The surface this binder covers is a patch of helices and loops on a B12-binding domain-containing protein from Methanosarcinaceae, where charged side chains lie alongside hydrophobic ones. The binder is a nanobody, numbered sequentially along its chain rather than by an antibody convention. All structures and outcomes here are computed predictions, not measurements.

Target sequence: MSKEEMLKELSDAVISCKKDAVIAAVEKARSEGIPPAEIIEKGLAAGMNEVGILFERGKLFLPHVMMAAGAMEAGVNLLEADLPKDSVSKKLGVIVNGTV

Starting nanobody: QVQLVESGGGLVQSGDSLRLSCTASGRTSSIDILGWYRQAPGKRRELVADILDDGITNYADSVKGRFTISRDNTKDTVYLQMNSLKPEDTAVYYCNALILRGGEEYWGKGTQVTVSS

Folding the sequences together gives this model.
């Protein structure tokens, strides 16, 4: 329940492109003992996946997608010291291909 | 939950301007993005412009420099100022409200814009 709320807060912050909210939600989730890999995969990346679906459906413009990716990156950077670099790079590899 | 009412459409000449308005009612505080789509006869509905709750705007390439979207949150109203109209802008223009979590959408009934050459 509380873990699910923190994961939702993470994903909502990414979806809404709220960089400072992502940072705050990551710090909160980490202090509550949620593993960094889970914060990334079930929180941040889940939000970015939703952004990607909306973009594919023509509901978002590319600048919105790029802002959401930047917000996610800020959160991942806070966790980087706790994870192997290849795990972090793998999560960032969901970046939308820019054909603008 | 959210209702959208458009106004401001009409018949105009090439080069003219129109201003569309859309007023939202209901659970308006949950709306992340207000925007305008259009659908010309025989074509698919396309995103024209949108505006986020913090005022960031985005435009389709075909309308950049001619159309301006704006939002008055005290009236829950979004506007589309359409300048230098062309016959290819002829379409039904729909107001759209998007709640980003889950992709919840609400649509107005649309307003016809017809641009004669």
């Amino acid at each position: 329940m509380s873990k699910e709320e923190m994961l939702k807060e993470l994903s909502d912050a990414v979806i809404s492109c709220k960089k400072d909210a992502v940072i705050a939600a990551v710090e909160k989730a980490r202090s509550e003992g949620i593993p960094p890999a889970e914060i990334i995969e079930k929180g941040l990346a889940a939000g970015m996946n939703e952004v990607g679906i909306l973009f594919e459906r023509g509901k978002l413009f590319l600048p919105h997608v790029m802002m959401a990716a930047g917000a996610m990156e800020a959160g991942v950077n806070l966790l980087e010291a706790d994870l192997p670099k290849d795990s972090v790079s793998k999560k960032l590899g969901v970046i939308v291909n820019g054909t603008v | 939950q959210v209702q959208l009412v458009e106004s401001g459409g009409g018949l105009v000449q090439s080069g003219d301007s129109l201003r569309l308005s859309c007023t939202a009612s209901g659970r308006t505080s949950s709306i992340d993005i207000l925007g305008w789509y259009r659908q010309a006869p025989g074509k698919r509905r396309e995103l024209v412009a949108d505006i986020l709750d913090d005022g960031i705007t985005n435009y389709a390439d075909s309308v950049k420099g001619r159309f301006t979207i704006s939002r008055d949150n005290t009236k829950d109203t979004v506007y589309l100022q359409m300048n230098s109209l062309k016959p290819e802008d002829t379409a039904v223009y729909y107001c759209n409200a998007l709640i980003l979590r889950g992709g919840e959408e609400y649509w107005g009934k649309g307003t016809q814009v017809t641009v004669s050459s």

Each variant is compared with its parent, the best design so far. The starting nanobody has no reliably modelled position on the target.

Binding after E105D, in CDR3, is predicted to improve. The complex now settles into a defined pose, with the binder's Asp105 forming a salt bridge to the target's Lys59. Aspartate keeps glutamate's charge on a shorter, less flexible side chain, which may hold the carboxylate better beside the lysine. This variant becomes the parent.

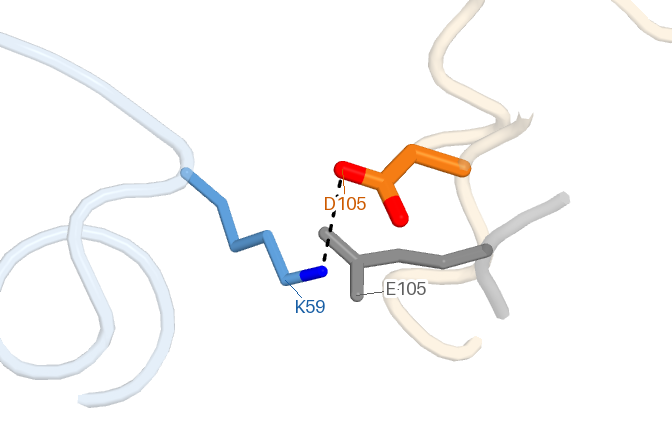
E105D beside the target's Lys59, with the old side chain in gray, the new one in orange and target residues in blue. These views use one predicted model apiece and draw its polar contacts as dashes; the text follows the consensus of the predictions, so the two can differ.

Together, D54W in CDR2 and L100H in CDR3 greatly weaken predicted affinity. In the parent, Asp54 pairs with the target's Lys18 and Leu100 rests against its Ile15; the variant has no dependable pose. Tryptophan cannot form the salt bridge, and histidine is a more polar partner for isoleucine, so either mutation could be responsible.

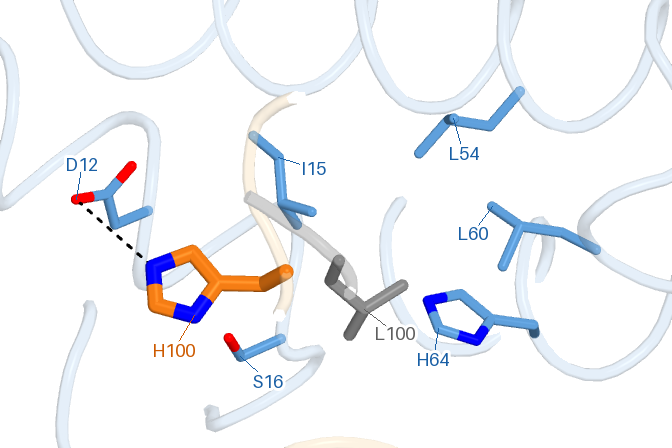
L100H among the target's Asp12, Ile15, Ser16, Leu54, Leu60 and His64.

The L98Q/R101H mutant, altered twice in CDR3, should bind far less avidly than the parent. Leu98 lies against the target's Lys59, while Arg101 forms a salt bridge with its Asp12 despite the like charge of Lys8 nearby. With a polar glutamine and a shorter, mostly neutral histidine, the model no longer places the binder reliably. The two effects cannot be separated.

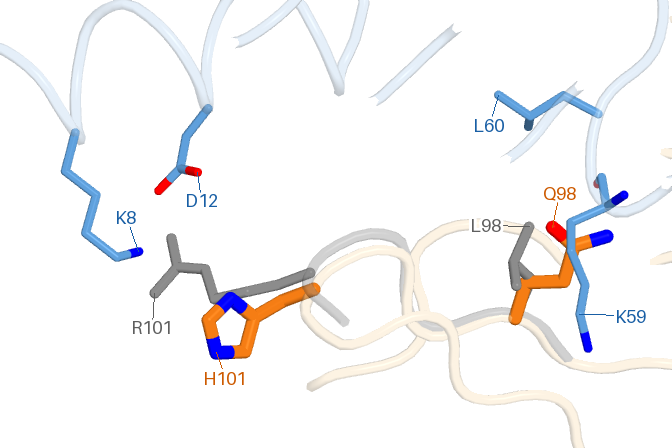
L98Q and R101H laid onto the parent's pose, near the target's Lys8, Asp12, Lys59 and Leu60.

The next variant combines N58Q in CDR2 with D105Y and is the weaker predicted binder. The parent's Asn58 touches the target's Phe61, and its Asp105 pairs with Lys59. Glutamine lengthens the first side chain, tyrosine removes the charge of the second, and the pose becomes uncertain. Either change may contribute.

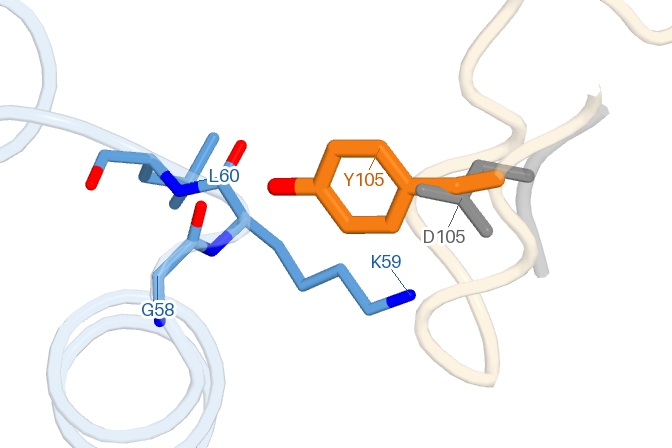
D105Y laid onto the parent's pose, near the target's Gly58, Lys59 and Leu60.

Following L98R alone, the complex shows impaired binding in the model, and no clear pose emerges. Leucine can pack against the hydrocarbon stem of the target's Lys59, whereas arginine brings a positive charge toward a residue that already carries one. This position appears to prefer a nonpolar side chain.

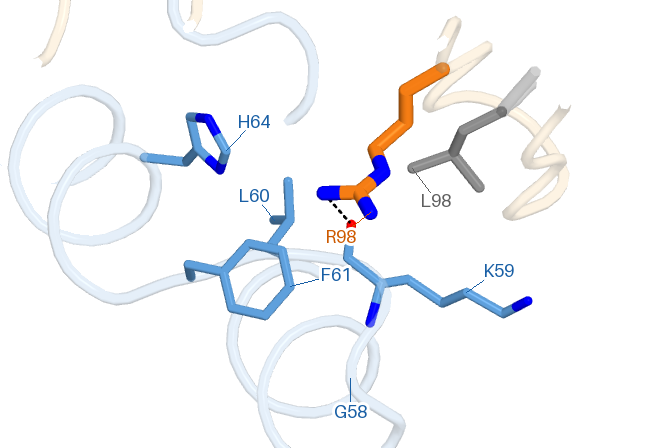
L98R near the target's Gly58, Lys59, Leu60, Phe61 and His64.

With I56V in CDR2 and L98S, predicted binding falls sharply. The parent's Ile56 contacts the target's Met67, and Leu98 contacts Lys59. Both replacements offer less hydrophobic surface, which may explain why the binder finds no settled position, although their shares are unknown.

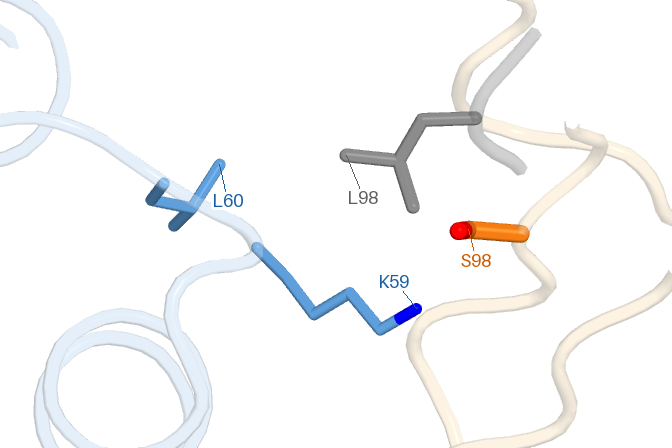
L98S beside the target's Lys59 and Leu60.

Y59S, in CDR2, leaves predicted affinity about as it is. Neither tyrosine nor serine at the binder's position 59 makes a lasting contact with the target, so removing the ring apparently costs little. The parent is retained.

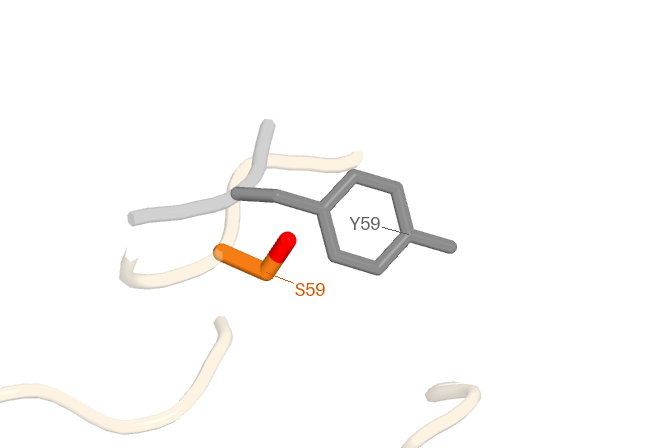
Y59S, with no target residue close enough to be drawn.

The L34V mutant, changed in CDR1, should bind more avidly than the parent. Neither side chain touches the target steadily, but contacts change elsewhere: framework Leu47 gains the target's Leu60, Arg101 packs against Asp12, and Leu98 leaves Lys59. The smaller, β-branched valine may act indirectly by adjusting how the nanobody's loops sit. L34V is carried forward.

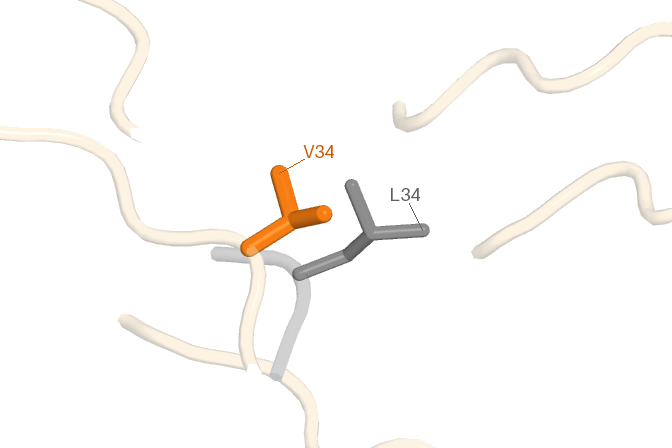
L34V, with no target residue near enough to appear.

Built on this new parent, the I56M/Y59S variant is the stronger predicted binder. Ile56 reaches only the target's Met67, whereas the longer, flexible Met56 lies against both Pro63 and Met67, two nonpolar partners. The binder's residue 59 merely grazes Phe61 before and after. Since Y59S alone was neutral in an earlier parent, methionine is the likelier source of the gain. Both mutations are kept.

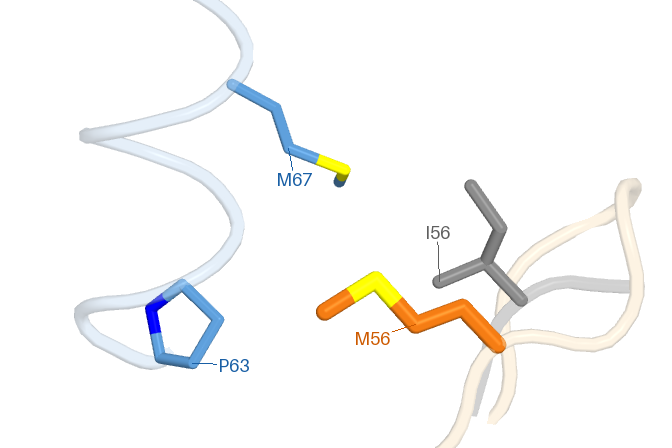
I56M beside the target's Pro63 and Met67.

Following N58D and S59A, the modelled complex shows impaired binding. Asn58 contacts the target's Phe61 and Pro63, but Asp58 retains only Phe61; alanine, like serine, just brushes that ring. A carboxylate is costly to shield from water beside nonpolar residues, a plausible explanation that this double mutant cannot establish.

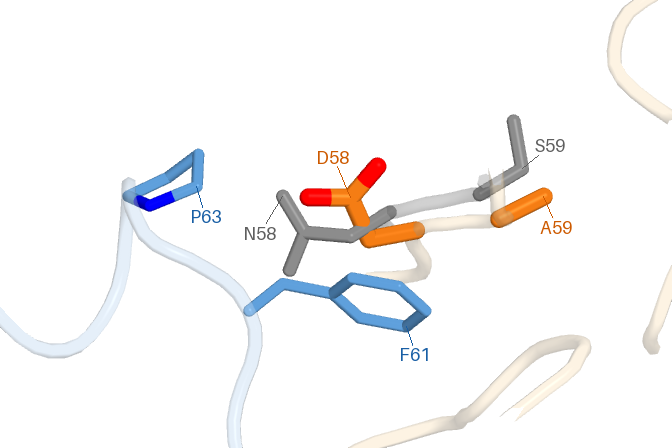
N58D and S59A near the target's Phe61 and Pro63.

Binding after N96P, at the base of CDR3, is predicted to be much reduced. Asn96 has no regular contact with the target, yet the variant loses its defined pose, so direct contacts do not explain the result. Proline restricts the backbone and lacks an amide hydrogen, and may therefore distort the start of the loop.

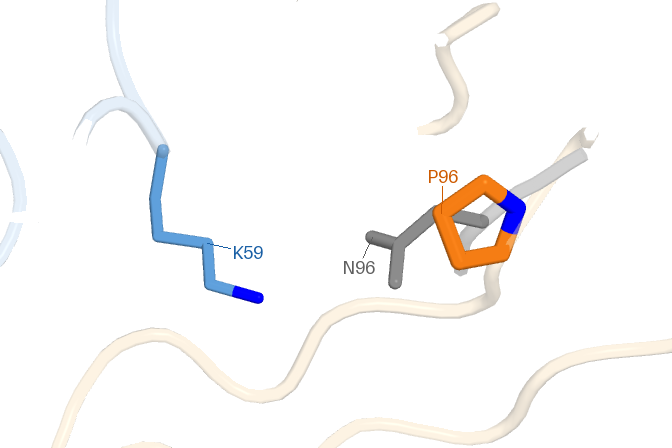
N96P laid onto the parent's pose, with the target's Lys59.

N58V with S59W leaves predicted affinity essentially unchanged, although the pose shifts. Val58 meets the target's Pro63 and His64 in place of Phe61 and Pro63, and Trp59 makes no steady contact. The binder's Tyr37 takes up Phe61, its Asp50 trades Phe61 for a hydrogen bond to His64, and Leu98 regains Lys59. Meanwhile Leu47 leaves Leu60, and Arg101 stops packing against Asp12. Gains and losses seem to cancel, and the parent stays.

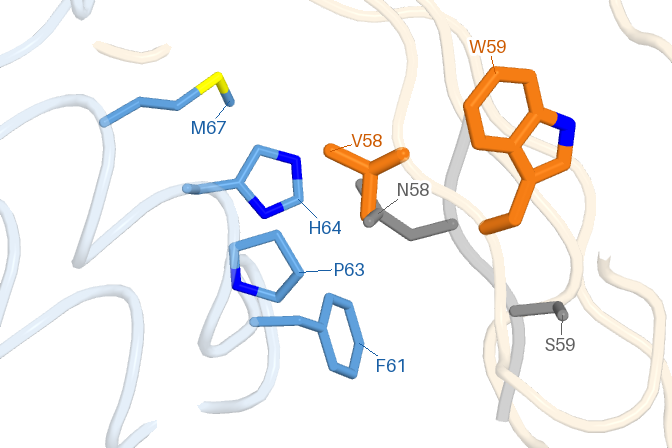
N58V and S59W near the target's Phe61, Pro63, His64 and Met67.

The D105M mutant should bind much less avidly than the parent. Uncharged methionine cannot replace the salt bridge to the target's Lys59, and the binder's placement becomes uncertain. Since the starting glutamate also gave no clear pose, both the charge and the short reach of aspartate appear to matter.

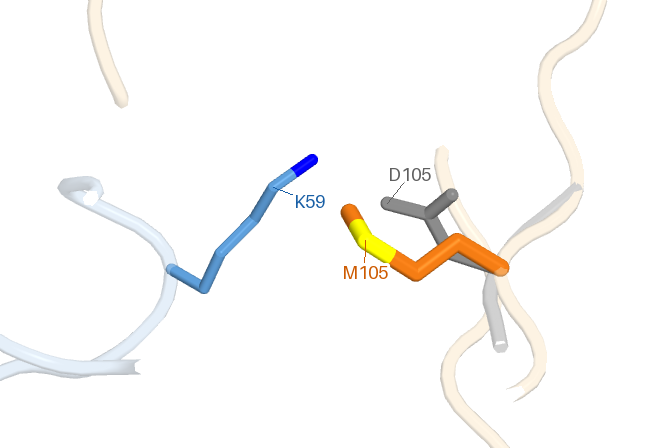
D105M laid onto the parent's pose, beside the target's Lys59.

The N58Q/S59K variant is a weaker predicted binder than its parent. Gln58 keeps the target's Phe61 but loses Pro63, and the new lysine, like serine, only skims Phe61. Farther along CDR2, Asp53 loses its salt bridge to the target's Lys18. The longer amide or the added charge may displace the loop slightly.

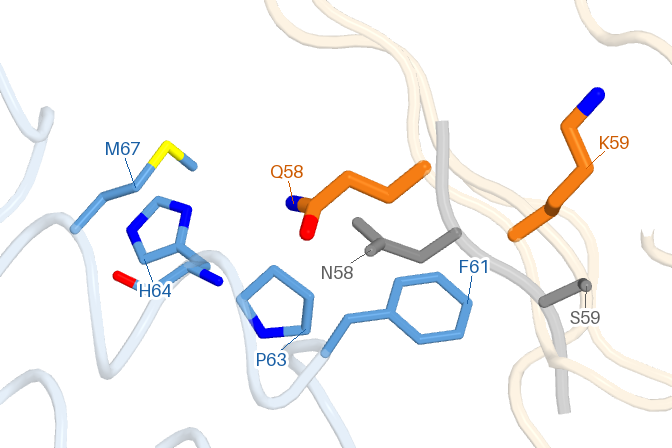
N58Q and S59K near the target's Phe61, Pro63, His64 and Met67.

Following I33A in CDR1 and D53N in CDR2, the complex shows improved binding in the model. Ile33 makes glancing contact with the target's Leu60 and His64, and Asp53 pairs with Lys18; neither replacement touches the target steadily. Instead, Leu47 and Leu98 gain Lys59 and Met56 gains His64, while Asn58 leaves Pro63. Removing bulk or charge may let neighboring residues seat better, though neither mutation can be credited alone. Both enter the parent, which evidently can do without that salt bridge.

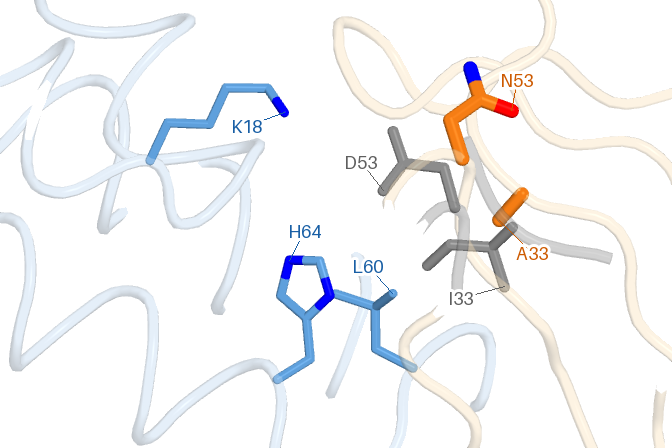
I33A and D53N near the target's Lys18, Leu60 and His64.

In this background, L98R greatly reduces predicted binding. Arginine replaces leucine's packing on the target's Lys59 with a hydrogen bond to that residue's backbone, and Leu52 gains His64. However, Leu100 loses His64, and Arg101 loses both its packing on Lys8 and its hydrogen bond to Ser11. The long, charged side chain seems to disturb the rest of CDR3 at a cost that one hydrogen bond cannot repay.

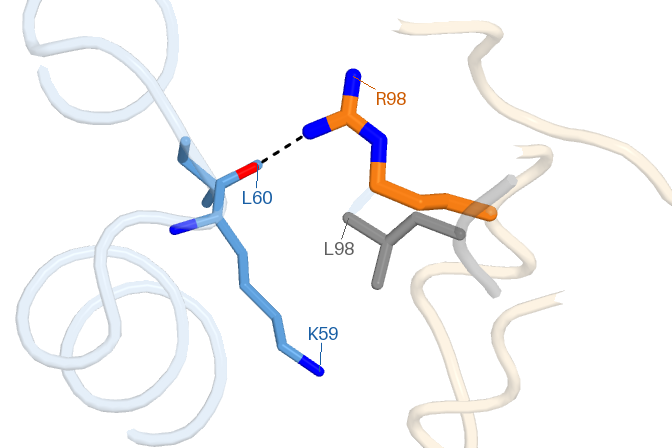
L98R beside the target's Lys59 and Leu60.

L52F, in CDR2, weakens predicted affinity severely. Leu52 scarcely reaches the target's His64, whereas phenylalanine presses against both Leu60 and His64, and Asn58 recovers Pro63. Yet Leu47 loses Lys59 and Leu60, and Leu98 loses Lys59. The ring probably acts as a wedge, improving its own contacts while lifting other residues off the target.

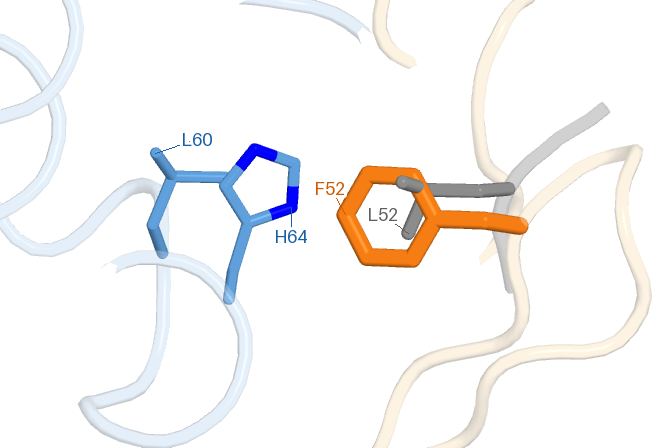
L52F beside the target's Leu60 and His64.

The L98G mutant should bind far less avidly than the parent. Glycine has no side chain to lay against the target's Lys59 and makes the backbone more flexible, and the defined pose disappears. Because an earlier parent improved while losing this contact, leucine may matter for shaping CDR3 as well as for touching the target.

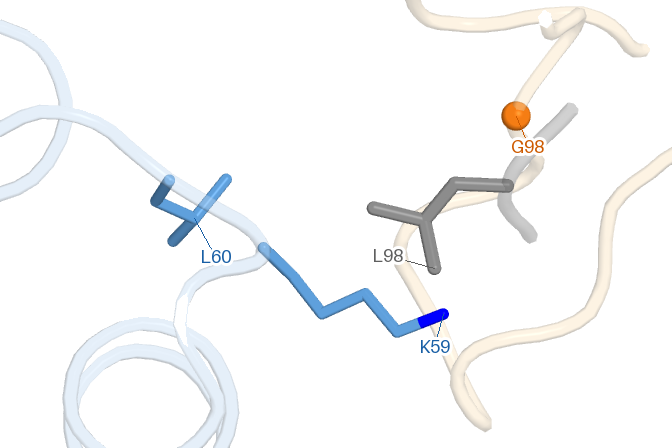
L98G beside the target's Lys59 and Leu60.

The variant carrying M56T and S59Y is the weaker predicted binder. Met56 lies against the target's His64 and Met67, but the short, polar threonine holds neither. Tyrosine, like serine, only brushes Phe61. Given the earlier neutrality of exchanging these two residues, the loss of methionine's reach is the likelier cause.

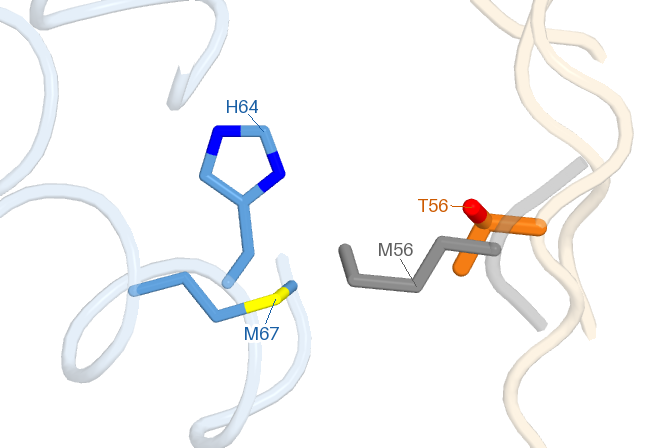
M56T near the target's His64 and Met67.

The best design overall carries I33A, L34V, D53N, I56M, Y59S and E105D. It has a well-defined modelled interface and is predicted to bind far better than the starting nanobody.

Final nanobody: QVQLVESGGGLVQSGDSLRLSCTASGRTSSIDAVGWYRQAPGKRRELVADILNDGMTNSADSVKGRFTISRDNTKDTVYLQMNSLKPEDTAVYYCNALILRGGEDYWGKGTQVTVSS

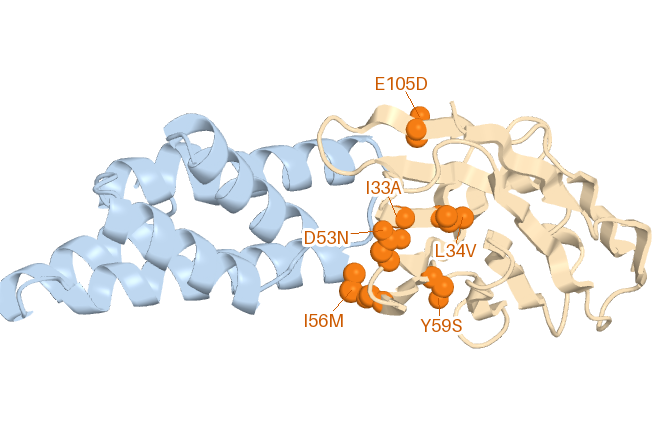
The whole final complex, with the target in pale blue, the binder in pale orange and side chains that differ from the start as orange spheres.

The predictions favor a binder that engages the target's Lys59 in several ways: Asp105 pairs with its charge, Leu47 and Leu98 pack against it, and the backbone of Gly103 forms a hydrogen bond to it. Position 105 is best served by a short acidic side chain, and position 98 by leucine, since every variant replacing that leucine fares worse.

The adjoining, largely nonpolar surface favors hydrophobic side chains of suitable reach. Leu47 covers the target's Leu60 and Phe61, Met56 extends to His64 and Met67, and Leu100 meets Ile15, Leu54 and His64. The binder's Asp50 and Asn58 also rest on Phe61. On the polar side, Arg101 forms salt bridges with the target's Asp12 and Glu50 and hydrogen bonds to Ser11 and the backbone of Lys8, while the backbone of Gly102 bonds to Glu50. Leu100 and Arg101 are changed only in double mutants, so their importance is inferred largely from their contacts.

In the binder, the predictions favor small residues at 33 and 34 and a neutral one at 53, with 33 and 53 tested only together, and they allow some latitude at 59. They disfavor an uncharged residue at 105, arginine or glycine at 98, proline at 96, phenylalanine at 52 and, less certainly, short side chains at 56 and aspartate or glutamine at 58. An added contact appears to help only when the rest of the interface stays seated.